Substitutions in a minibinder against an antitoxin VbhA domain

The target was an antitoxin VbhA domain-containing protein from Planctomycetia: MATATTASALNRMLDPPSRSLSVEAARVIVALEIDAALQDRIEELADRCNEGMLTPEERAEYDGYVEGAEILSLLKLKARRLLGGRDVA

The starting binder had this sequence: SEEKLIEILEKMLNAKDPNTARLEMAQARQAIVEVDSVEELKRYKKIVKEAKKKYKKNKGKLSPEIVKELDELLDEIDELIDQLEIEEALKKLQ

A model of the two together, with the target as the first chain:
Amino acid sequence: MATATTASALNRMLDPPSRSLSVEAARVIVALEIDAALQDRIEELADRCNEGMLTPEERAEYDGYVEGAEILSLLKLKARRLLGGRDVA
Amino acid sequence: SEEKLIEILEKMLNAKDPNTARLEMAQARQAIVEVDSVEELKRYKKIVKEAKKKYKKNKGKLSPEIVKELDELLDEIDELIDQLEIEEALKKLQ
Repeated sequence: MATATTASALNRMLDPPSRSLSVEAARVIVALEIDAALQDRIEELADRCNEGMLTPEERAEYDGYVEGAEILSLLKLKARRLLGGRDVA
Repeated sequence: SEEKLIEILEKMLNAKDPNTARLEMAQARQAIVEVDSVEELKRYKKIVKEAKKKYKKNKGKLSPEIVKELDELLDEIDELIDQLEIEEALKKLQ
């Protein structure tokens, strides 16, 4: 899979199912969070990546987290926009 | 916050790996989508415009792989802000 177009491909694949979400499902998705310890780990790996310091094992771990974060952020974006089209009350 | 978006864009533009830029884009989506004010979205748009100026000054020093990624991500950010601005403006008319 070409990494340069991953976000565009994910967006295209996720858009139709996102339009079918119920309000209840969208609320669950918006509330999904990566726990704080994992967020701290991702930030450590990102810093080491920019310094050229990733080991091969850390590279594999980092790439996996980046893919997960991308998917989750797109799902949350689409769910949030679906909820934004409804009254808060 | 505006400060958070500035930090995200600095990390994105300084990324030496396409995946680091993609990670920052995930953060940017979350920061931008949570704004519910047309006025703040306009300030976010100005912040992105300034980041794009800095990027264009340094673009020639970056690898083609990074340039392709950043071009796509910055376009996506512009589109997201524009779409949300329209959506928020329409909510206020209701």

All structures and effects on binding described here came from computation, not from experiment.

The first variant carried L23→Q in the binder's second helix, where leucine had packed against target I42, Y62 and V66. It was expected to reduce affinity sharply, and no reliable complex emerged. Glutamine probably could not replace leucine's fit against this largely nonpolar patch.

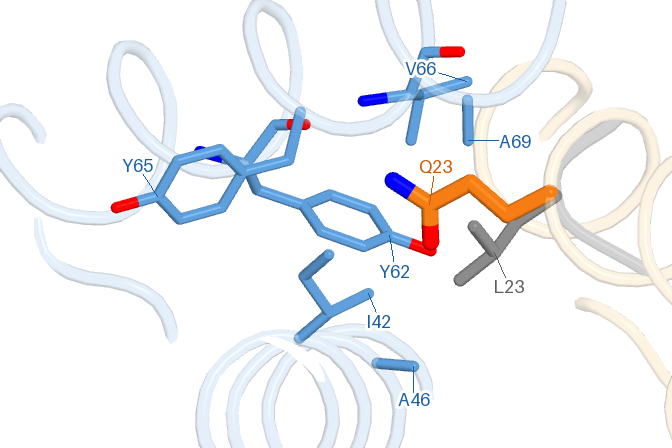
L23→Q overlaid on the earlier pose near target I42, Y62 and V66, with the old side chain gray, the new one orange and target residues blue. Dashes in these pictures mark polar contacts in a single prediction; the text goes by what most predictions agree on, which may be fewer bonds.

Next, L23→T came with K16→E, at a loop residue grazing target N50, and Q27→H, at a position without a stable contact. Predicted affinity fell steeply, with no dependable pose. Losing leucine may have been enough, although the other substitutions could have contributed.

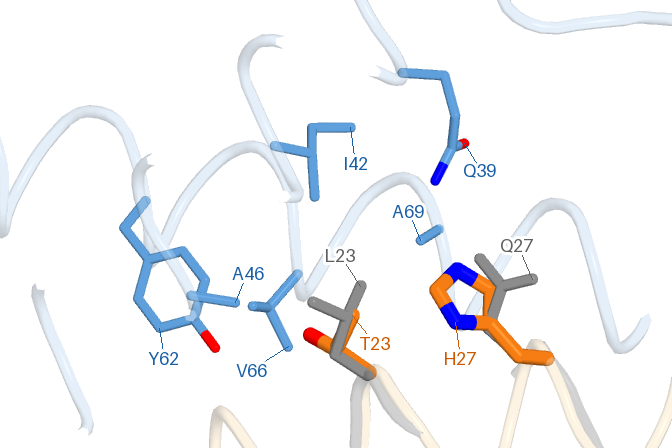
L23→T and Q27→H overlaid on the earlier pose near target Q39, I42 and Y62.

Another variant combined A26→P, R29→H and Q83→R. Binder A26 had rested on target A69, R29 had hydrogen-bonded to target S73 and lain against L74, and Q83 had brushed target R81. A large loss of affinity was expected. Histidine kept the hydrogen bond and met target L77, proline touched A69 and S73, and the new arginine found no lasting partner. Proline may have strained the second helix, but it was not tested alone.

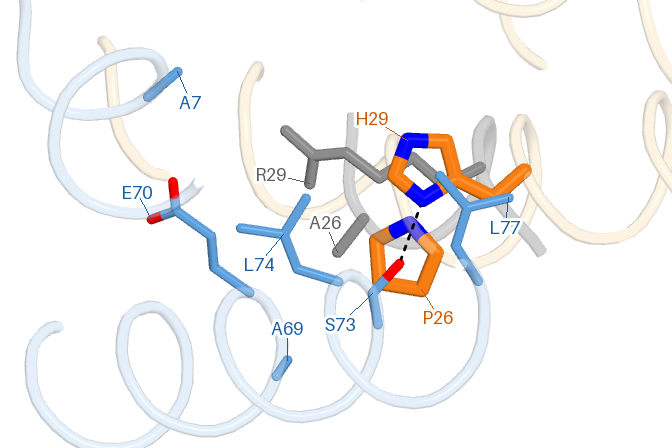
R29→H and A26→P near target A69, S73, L74 and L77.

T20→S, R22→L and V33→W all altered the second helix. T20 had hydrogen-bonded to target Y62, R22 had formed a salt bridge with target E70, and V33 had packed against target L77 and R80. The set was expected to reduce affinity greatly, and its placement was uncertain. Removing the charge pair or inserting a bulky tryptophan could each have been responsible.

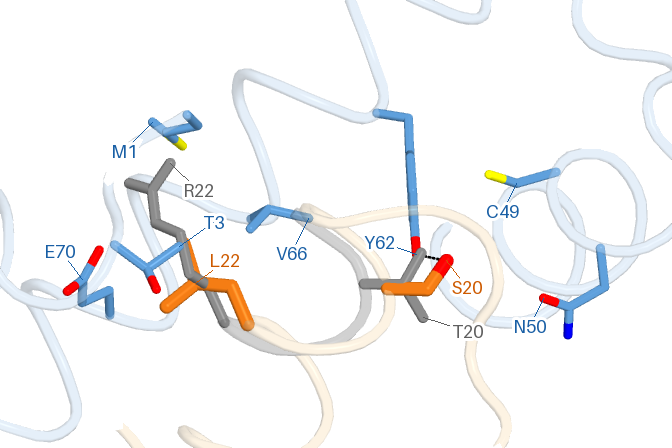
R22→L and T20→S near target Y62, V66 and E70.

R29→Q alone replaced the arginine lying against target S73 and L74. Affinity was expected to stay about the same. Glutamine retained the S73 hydrogen bond but lost the packing, while binder A26 and Q30 gained contacts with target E70 and S73, perhaps compensating.

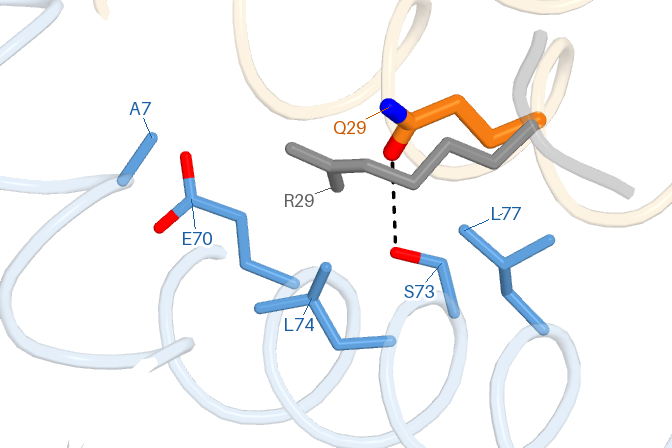
R29→Q near target S73, L74 and L77.

R29→N put a still shorter amide at that position. This was expected to enhance affinity, and the variant became the current lead. The pose shifted, bringing binder N29 and I32 against target L77, while the salt bridge from binder E87 to target R81 was lost. The small side chain may have let the helix settle differently.

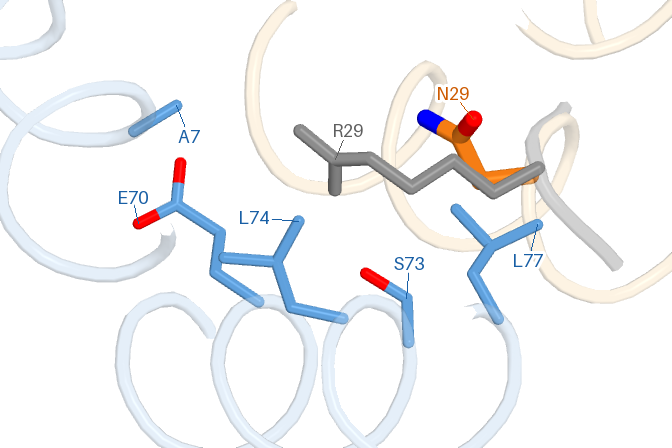
R29→N near target S73, L74 and L77.

On this background came T20→N, V35→A and Q83→I. T20 had bonded to target Y62, the backbone of loop residue V35 to target R80, and Q83, in the fourth helix, to the backbone of target R81. Predicted affinity hardly moved. Asparagine kept Y62 and reached target C49 and the A46 backbone, but the other two positions lost their hydrogen bonds, possibly cancelling any gain.

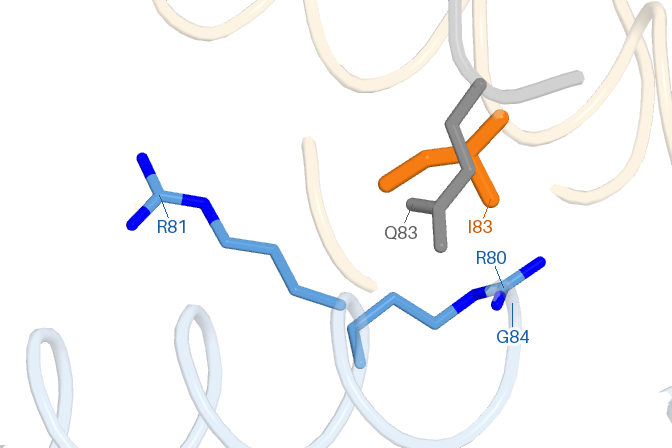
Q83→I near target R80, R81 and G84.

L23→V shortened the side chain resting on target I42 and Y62. It was expected to reduce affinity severely, leaving no credible pose. Since valine is also nonpolar, leucine's reach and shape probably mattered as well as its hydrophobicity.

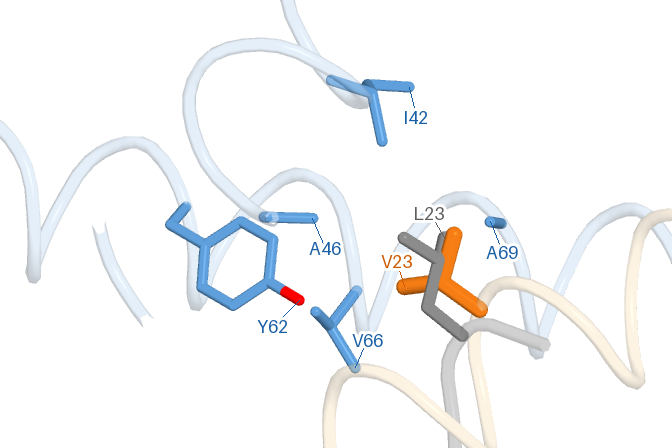
L23→V overlaid on the earlier pose near target I42, Y62 and V66.

V35→A alone trimmed the residue whose backbone had bonded to target R80. No appreciable change in affinity was expected. Alanine only skimmed R80, and contacts elsewhere were reshuffled, suggesting that valine contributed little.

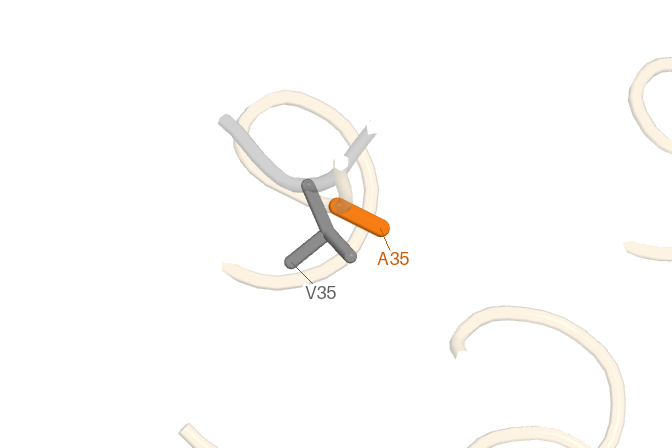
V35→A, with no target residue near enough to draw.

A26→T, Q30→N and E87→Y followed. The original residues had touched, respectively, target A69 and E70, S73 and K76, and G85. Together they were expected to leave affinity much as it was. Threonine added packing on S73, the shorter asparagine nearly lost its partners, and tyrosine stayed on G85, so gains and losses may have balanced.

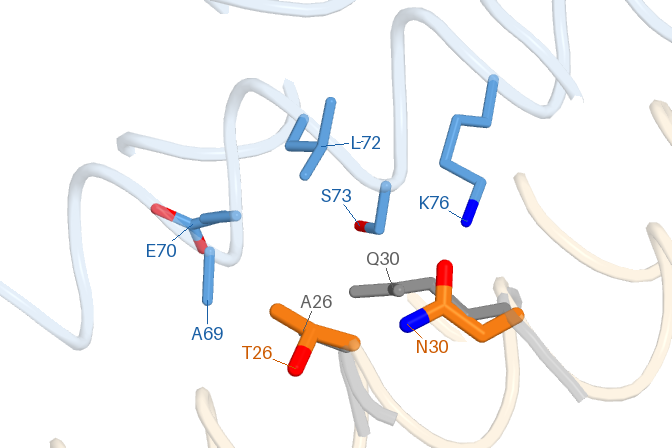
A26→T and Q30→N near target A69, E70, S73 and K76.

N19→A, E24→R and N29→R were then combined in the second helix. N19 had hydrogen-bonded to target D63 and touched V66, E24 had lacked a regular partner, and N29 had rested on target L77. The combination was expected to enhance affinity, and all three were carried forward in the current lead. Alanine made only glancing contacts, R24 formed a salt bridge with target E43, and binder Q27 gained a hydrogen bond to that same glutamate. The restored R29 bonded to target S73 and lay across L74 and L77. Reversing the charge near E43 plausibly helped, but no variant separated its effect from the others.

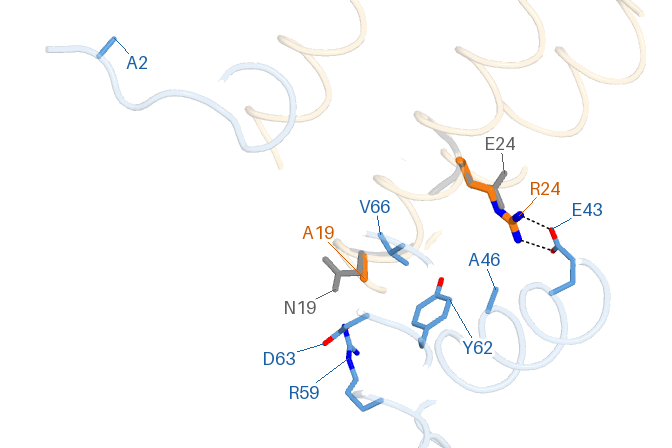
N19→A and E24→R near target E43, Y62, D63 and V66.

K61→P altered a third-helix residue with no persistent target contact. Predicted affinity was essentially unchanged. Proline likewise made no contact, consistent with a position outside the interface.

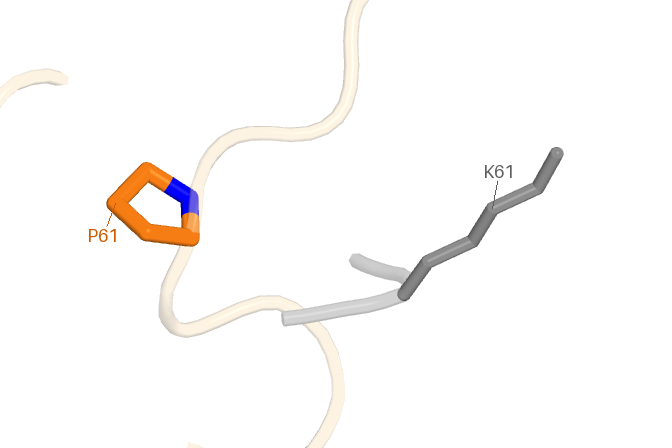
K61→P with the earlier binder overlaid on the new pose and no target residue near enough to draw.

N14→K, in the first helix, replaced a residue that just reached target N50. It was expected to be neutral for affinity. Lysine touched N50 just as lightly, apparently finding no use for its charge.

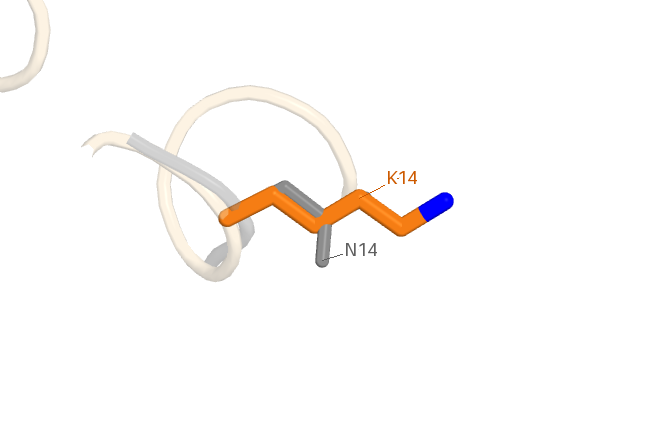
N14→K, with no target residue within drawing range.

V35→A was tried on the current lead, where valine only grazed target R80. Expected affinity held steady. Alanine made the same faint contact, again suggesting that the side chain mattered little.

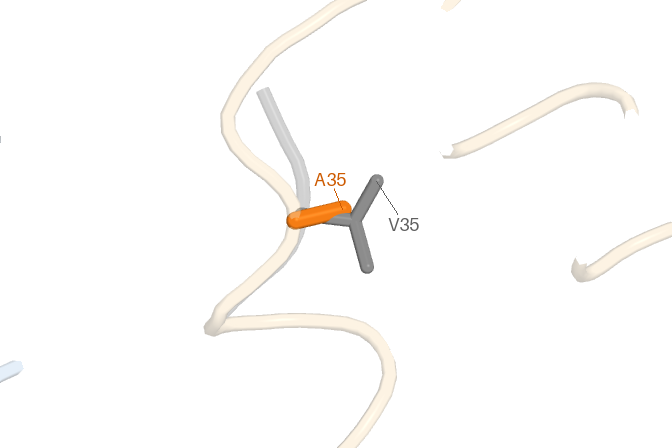
V35→A, with no target residue close enough to show.

T20→N, V35→A and Q83→I were also revisited, replacing residues that bonded to target Y62, brushed R80 and bonded to the R81 backbone, respectively. The expected effect on affinity was negligible. Asparagine added hydrogen bonds to target N50 and the A46 backbone, alanine lost contact, and isoleucine packed on target R81 and R86 without a hydrogen bond. These changes may have offset one another.

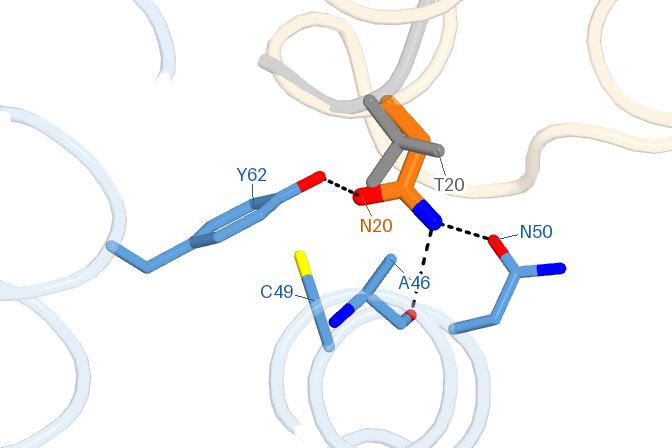
T20→N near target A46, C49, N50 and Y62.

T20→N by itself exchanged the threonine bonded to target Y62 for an amide. It was expected neither to enhance nor to reduce affinity noticeably. Asparagine kept that bond and again engaged target A46, C49 and N50. The richer contacts did not explain the flat outcome, though polar groups often gain little by trading water for protein partners.

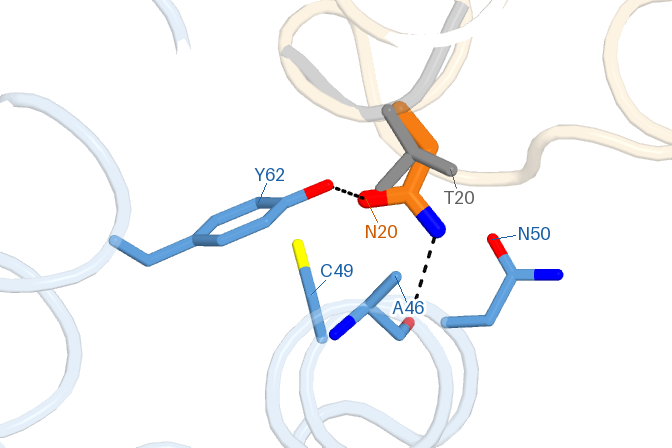
T20→N alone near target A46, C49, N50 and Y62.

D82→E, Q83→I and E87→I changed the fourth helix. D82 had made no sustained contact, Q83 had bonded to the target R81 backbone, and both Q83 and E87 had touched target G84. This variant was expected to reduce affinity. E82 stayed unengaged, I83 kept G84 but lost the hydrogen bond, and I87 lay against target D87 and V88. Binder E79 also lost its packing on R81. Looser anchoring there was a possible cause, although Q83→I had been tolerated in other combinations.

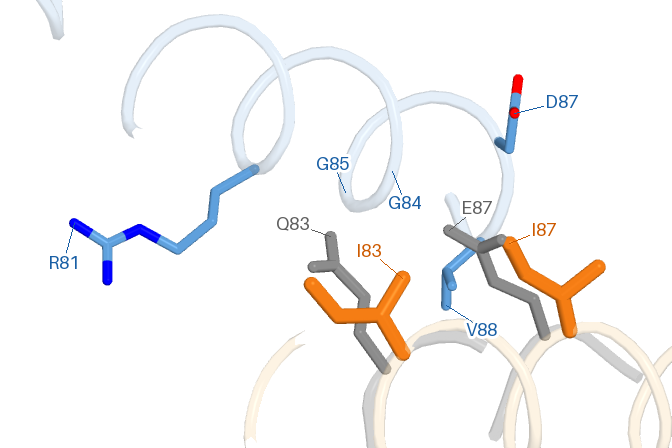
E87→I and Q83→I near target R81, G84, D87 and V88.

T20→N and V35→A were joined with E87→I, at positions that had met target Y62, R80 and G84, respectively. Predicted affinity remained level with the current lead. N20 formed its familiar hydrogen bonds, the A35 backbone bonded to R80, and I87 rested on target G84 and G85. Isoleucine thus appeared tolerable at position 87, at least with Q83 retained.

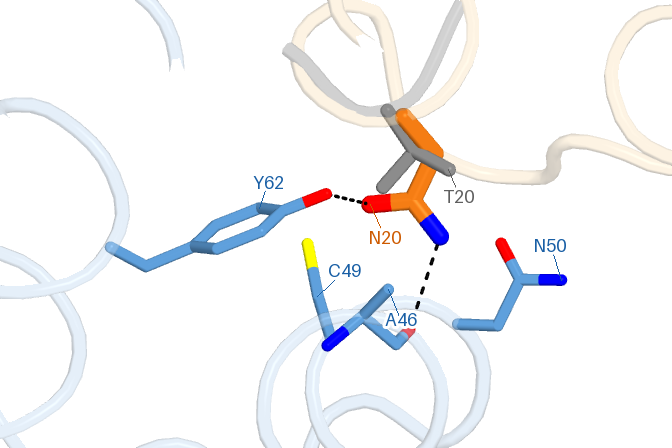
T20→N in this combination, near target A46, C49, N50 and Y62.

The best design overall came from the N19→A, E24→R and N29→R variant. With position 29 back to arginine, it differed from the start only by N19→A and E24→R, yet its complex was confidently modelled and its expected affinity was much higher. Its sequence was: SEEKLIEILEKMLNAKDPATARLRMAQARQAIVEVDSVEELKRYKKIVKEAKKKYKKNKGKLSPEIVKELDELLDEIDELIDQLEIEEALKKLQ

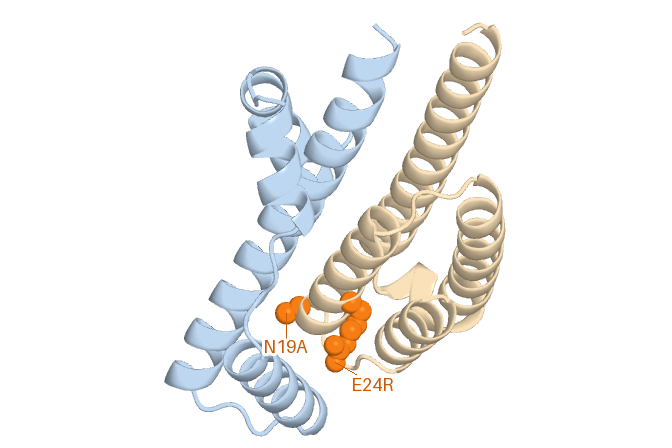
The whole final complex, with the target pale blue, the binder pale orange and side chains differing from the start as orange spheres.

The predictions favored an interface carried by the binder's second helix, above all by leucine at position 23 against target I42 and Y62. Around it, the best design placed a hydrogen-bonding side chain, threonine, at position 20 by target Y62, where asparagine served equally well. Small A26 sat on target A69, and nonpolar V33 on target L77. Position 29, by target S73 and L77, accepted arginine or an amide, with the preference perhaps depending on its neighbors.

Charge complementarity also appeared favorable: binder K11 and R24 paired with target E43, R22 with target E70, D17 with target R59, and E76 and E79 with target R81. Alanine at position 19 accompanied the predicted gain, while positions 14, 35 and 61 tolerated the substitutions tried. The predictions argued most clearly against shortening L23 or making it polar. More tentatively, since these came in combinations, they disfavored proline at 26, a nonpolar residue at 22, tryptophan at 33 and changing 82, 83 and 87 together.